Single-residue changes in a minibinder against a polymerase beta nucleotidyltransferase domain

Target, a polymerase beta nucleotidyltransferase domain-containing protein from Hyphomicrobiales: MDPELLIWFPRIAEWARSVPQIKEVWVFGSRARGNHRPDSDLDVAVVMADGDEGQRLGNWFALAKNWETELSMLISVRVDLDIGDADIATSVVAPALAREGICVFRRTME

Starting binder: NNLSPAQKRKVARQITTAFREMLVLLRQIQRKQRRARRLQASPQGEEKQGEIAQIKQEVAALEAEYEAVAQLILALQARHAQ

Co-folded model of the target and the binder:
Amino acid sequence: MDPELLIWFPRIAEWARSVPQIKEVWVFGSRARGNHRPDSDLDVAVVMADGDEGQRLGNWFALAKNWETELSMLISVRVDLDIGDADIATSVVAPALAREGICVFRRTME
Amino acid sequence: NNLSPAQKRKVARQITTAFREMLVLLRQIQRKQRRARRLQASPQGEEKQGEIAQIKQEVAALEAEYEAVAQLILALQARHAQ
């Protein structure tokens, strides 16, 4: 695991807490595995809160570009953001989350 | 003029399908843009300008498809709201 993640995780979690459309945030990819280059992107997956597939996708397309920019500015590393919902995630992202995913934030239902 | 509950469910499925198509297109665009950037940065970048130009044309075509699907989604959303 990239040691910089320990610095970034609290910041990402606090950011995610302020975003009601986010249920979970996960980190995966080379920085999670610890075999990254110094200039590697941070691979981040978001599990969307509430709604059916169409509603979650609609919110994703409305918000994801802004989220990617905000996160990249927050930690000063380029963030590569993708949707992580189990029924939507690609054949690339879903196995990566299962293999090496680190949960940074999970919203409680309270 | 109002859609039946069954017709609204059909339009909602069409919207979801169109959003999934936009995800596929976006990922294709990103992959091609990354390839073009790598070619541009390589020591042989000058001699690969023809390939870079072809990739940029392919990206422009995919962006046009993405925009067309986005317009379809807007029309479907308006229909679903009626």

The site spans a target helix bearing E53, G54, L57, G58 and F61, the acidic strand residues D80 and D82, and a neighbouring loop. The binder meets it mainly with its first helix. All structures and outcomes here are computational predictions, not laboratory measurements. Each mutant is compared with the parent sequence, meaning the best design so far.

1. Changing R to N at position 34 makes predicted affinity far lower. R34, on the first helix, forms a salt bridge with target D80, and the mutant has no reliable binding pose. Short, neutral asparagine probably cannot replace that charge pairing.

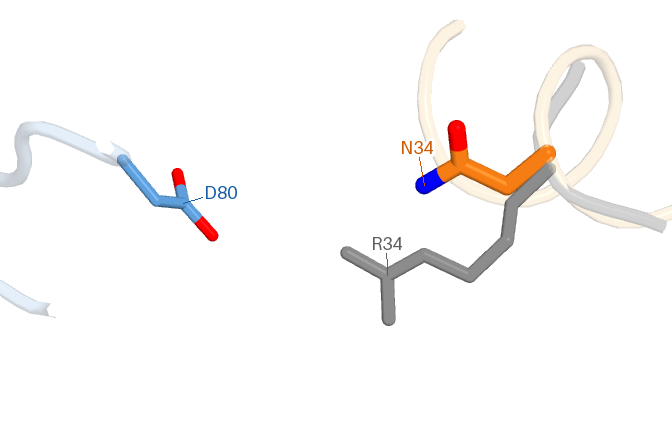
R to N at position 34, overlaid on the parent pose near target D80, with the old side chain gray, the new one orange and target residues blue. In every panel, a dashed line is a polar contact in that particular model; the text follows the consensus of the predictions, so the two can differ.

2. With R to Q at position 20, the mutant ranks far worse. R20, also on the first helix, pairs with target E53 and hydrogen-bonds to the backbone of target D87. Glutamine lacks the charge and reach that likely support these links, and the mutant's placement is uncertain.

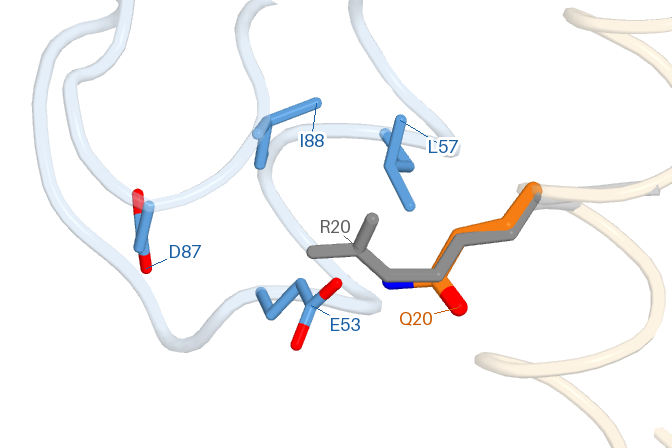
R to Q at position 20, overlaid on the parent pose near target E53 and D87.

3. L to R at position 23 lowers predicted affinity. This first-helix leucine rests against target L57 and F61, a nonpolar patch that plausibly disfavors a charge. No dependable complex emerges.

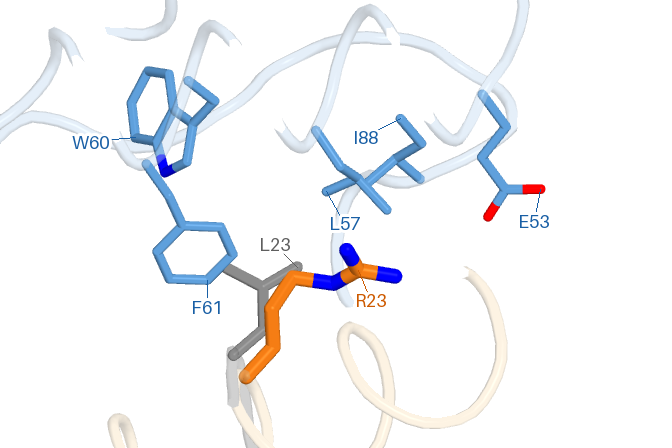
L to R at position 23, overlaid on the parent pose near target L57 and F61.

4. The mutant with T to Y at position 16 ranks far worse and cannot be placed with confidence. T16, on the first helix, lies against target E53 and G54, where a bulky ring may not fit.

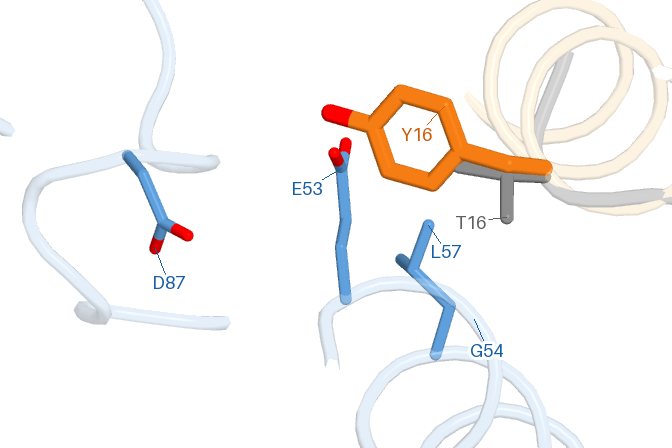
T to Y at position 16, overlaid on the parent pose near target E53 and G54.

5. For F to G at position 19, predicted affinity is lower, with an unresolved pose. The ring of F19 covers target L57, G58 and F61. Glycine removes that hydrophobic cover and may also weaken the binder's first helix.

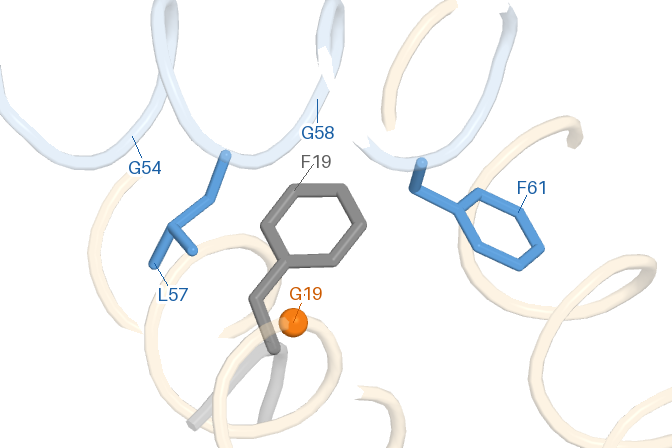
F to G at position 19, with target L57, G58 and F61.

6. F to N at position 19 ranks far worse, again without a trustworthy pose. Both replacements discard the large nonpolar ring, suggesting that the target patch needs it.

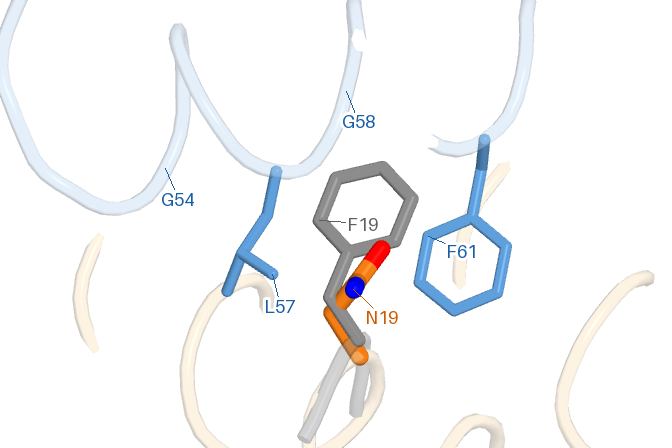
F to N at position 19, overlaid on the parent pose near target L57, G58 and F61.

7. After R to Y at position 34, predicted affinity is lower and the binding mode is unclear. Tyrosine is larger than asparagine but equally uncharged, so size alone seems not to substitute for the salt bridge to target D80.

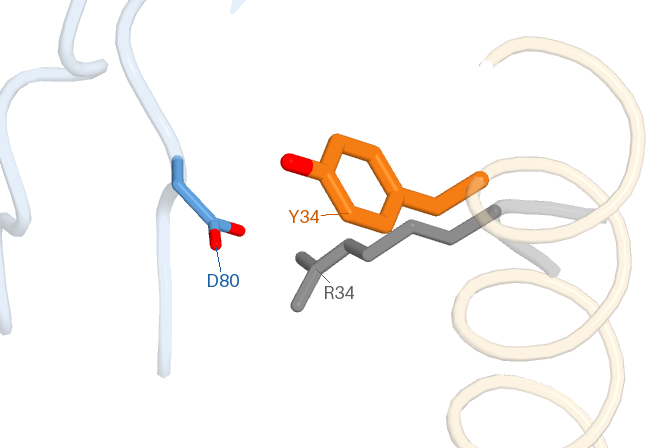
R to Y at position 34, with target D80.

8. The change of L to W at position 23 ranks far worse, leaving no convincing pose. Tryptophan is hydrophobic but probably too bulky for leucine's space beside target L57 and F61.

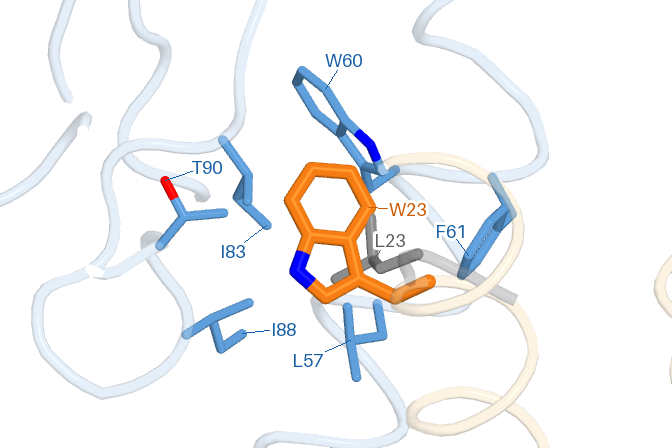
L to W at position 23, overlaid among target L57, W60 and F61.

9. With A to Y at position 12, predicted affinity is higher. Alanine at this first-helix position has no stable target contact. Tyrosine reaches target D52 and G54 and hydrogen-bonds to D52 and the Q55 backbone, apparently extending the interface. The change is carried forward.

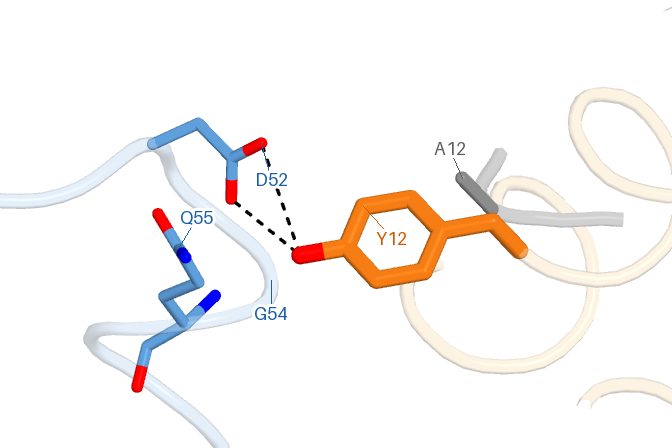
A to Y at position 12, with target D52, G54 and Q55.

10. Y to E at position 66 ranks better. On the second helix, Y66 leans on target F61, whereas glutamate finds no lasting partner, so the contacts do not explain the gain. This mutant becomes the parent sequence.

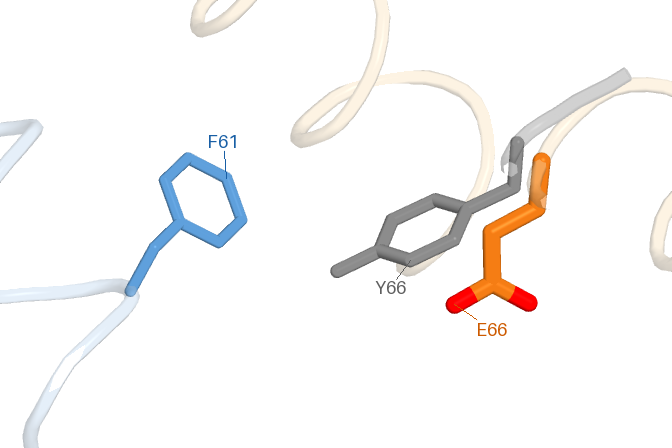
Y to E at position 66, with target F61.

11. Changing L to I at position 23 lowers predicted affinity. In the current parent, leucine touches target F61 and I83. Isoleucine keeps F61 but trades I83 for L57, while binder R27 picks up target V92. With arginine and tryptophan also ranking worse, the site appears selective for leucine's shape.

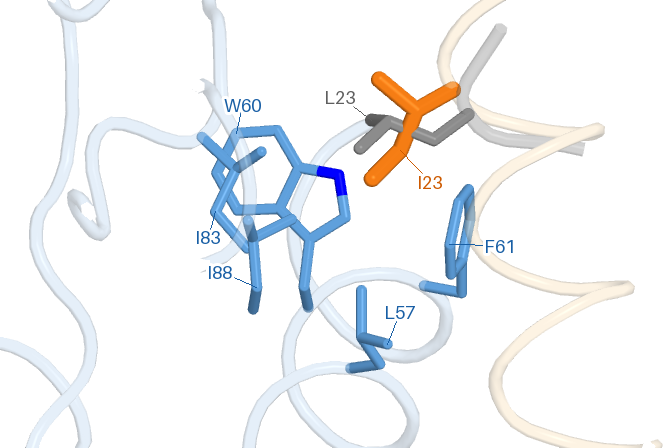
L to I at position 23, with target L57, F61 and I83.

12. The mutant with L to W at position 26 ranks better and is retained. On the first helix, leucine touches only target F61, while tryptophan spreads across W60, F61 and D82. The broader packing seems to outweigh two losses: binder Y12 leaves target G54, and binder R20 releases the target D87 backbone.

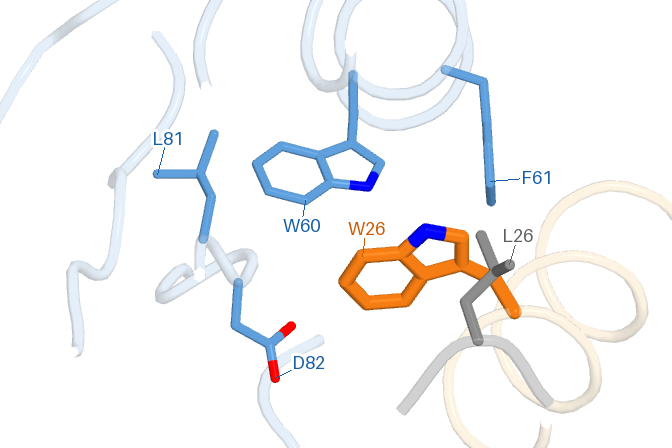
L to W at position 26, with target W60, F61 and D82.

13. For T to Q at position 16, predicted affinity is far lower. Threonine sits against target E53 and G54, but glutamine only grazes E53, and binder Y12 loses its bond to the target Q55 backbone. New contacts from binder W26 to target L81 and binder Q30 to target E68 do not compensate. As with tyrosine, a larger side chain seems to fit poorly.

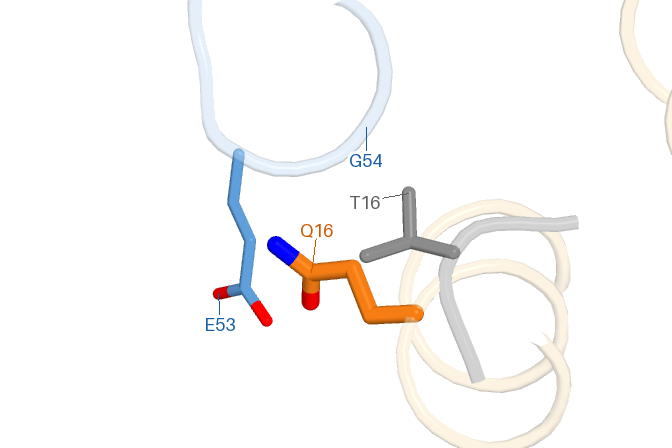
T to Q at position 16, with target E53 and G54.

14. Reverting E to Y at position 66 leaves the ranking about the same, and E66 stays. Tyrosine regains target F61, while binder W26 shifts from target F61 and D82 to A64 and K65. Binder R20 recovers the target D87 backbone, and binder T16 leaves target G54. Glutamate's earlier advantage may thus depend on the surrounding sequence.

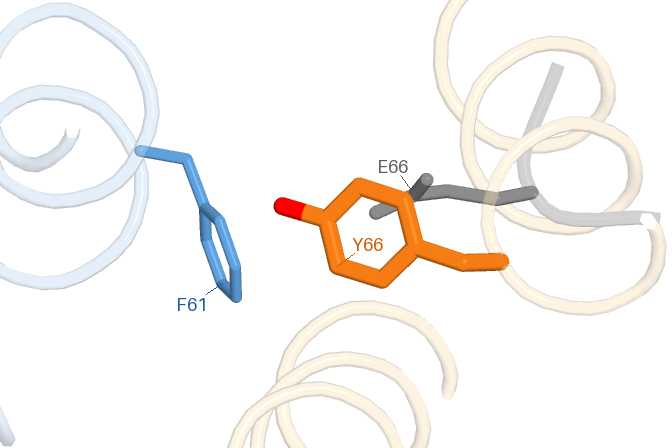
E to Y at position 66, with target F61.

15. Y to F at position 12 makes predicted affinity far lower. Phenylalanine still lies against target D52 but loses the hydrogen bonds to D52 and the Q55 backbone. Since only the hydroxyl is removed, tyrosine's benefit likely rests on that group.

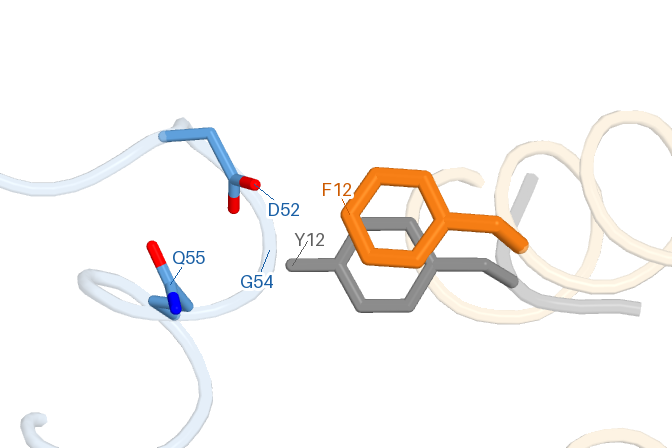
Y to F at position 12, with target D52, G54 and Q55.

16. With R to Q at position 27, predicted affinity is essentially unchanged, and R27 stays. This first-helix position keeps its contact with target T90 but loses a salt bridge to target D82, which binder W26 also leaves. Binder Y12, R20 and Q30 gain contacts with target G54, D87 and E68 respectively, perhaps offsetting the loss.

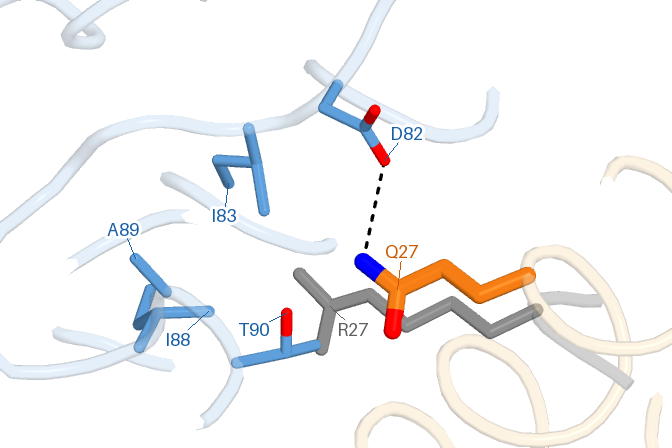
R to Q at position 27, with target D82 and T90.

17. M to Y at position 22 ranks better and is carried forward. Both side chains pack against target F61 from the first helix, though an aromatic ring may suit it better. Binder L23 gains target W60, and binder W26 gains target A64 and K65. Meanwhile, binder T16 leaves target E53, and binder Y12 loses its packing on target D52 and its bond to the Q55 backbone.

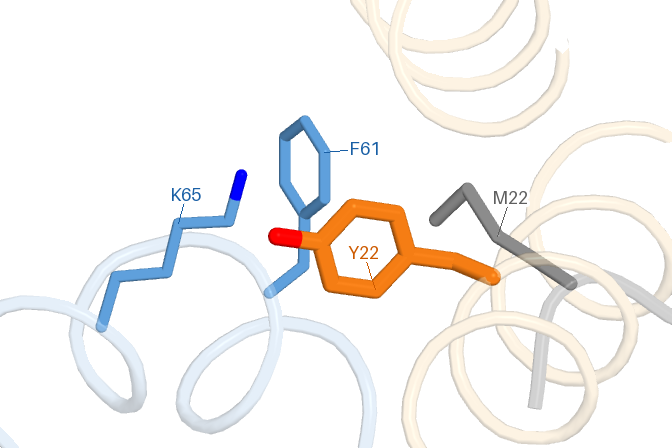
M to Y at position 22, with target F61 and K65.

18. The mutant with Q to K at position 30 ranks about the same, so Q30 stays. From the first helix, glutamine hydrogen-bonds to target E68 and the L81 backbone and touches D80. Lysine exchanges these for a salt bridge with E68, while binder R34 loses its bridge to target D41 and its packing on D80. The trade appears roughly even.

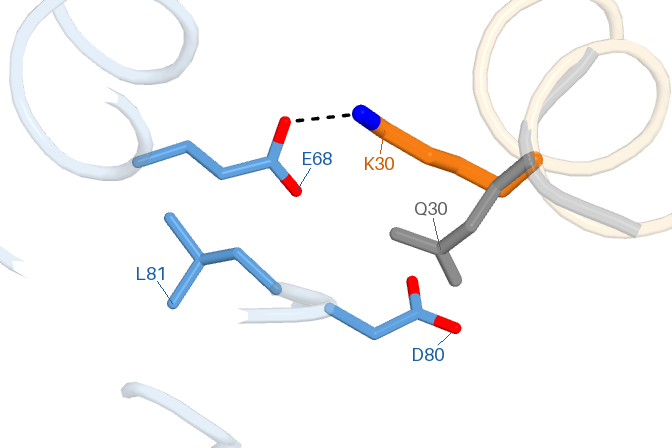
Q to K at position 30, with target E68, D80 and L81.

The best design overall is mutant 17, which combines Y12, Y22, W26 and E66. It ranks far better than the starting binder, and its interface is predicted with confidence.

Final binder: NNLSPAQKRKVYRQITTAFREYLVLWRQIQRKQRRARRLQASPQGEEKQGEIAQIKQEVAALEAEEEAVAQLILALQARHAQ

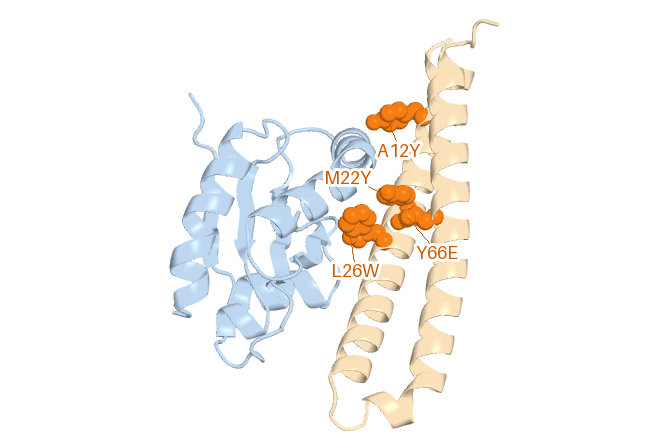
The final complex, with the target pale blue, the binder pale orange and side chains that differ from the start as orange spheres.

The predictions favor a hydrophobic centre on the target helix around L57, W60 and F61. The binder supplies phenylalanine at position 19, leucine at 23 and aromatic rings at 22 and 26, with second-helix A70, I73 and L74 also meeting target F61.

Around that centre, they favor polar anchors: a tyrosine hydroxyl at position 12 for target D52, arginine at 20 for target E53, and arginine at 34 for target D41, D43 and D80. Binder R37 also pairs with target D41 and D80, despite lying near target R78, but is untested. Positions 27, 30 and 66 are more tolerant, although binder E66 pairs with target K65 in the final model.

The predictions argue against enlarging threonine at 16, removing the ring at 19, altering leucine's size or shape at 23, dropping the hydroxyl at 12, and neutralizing position 20 or 34.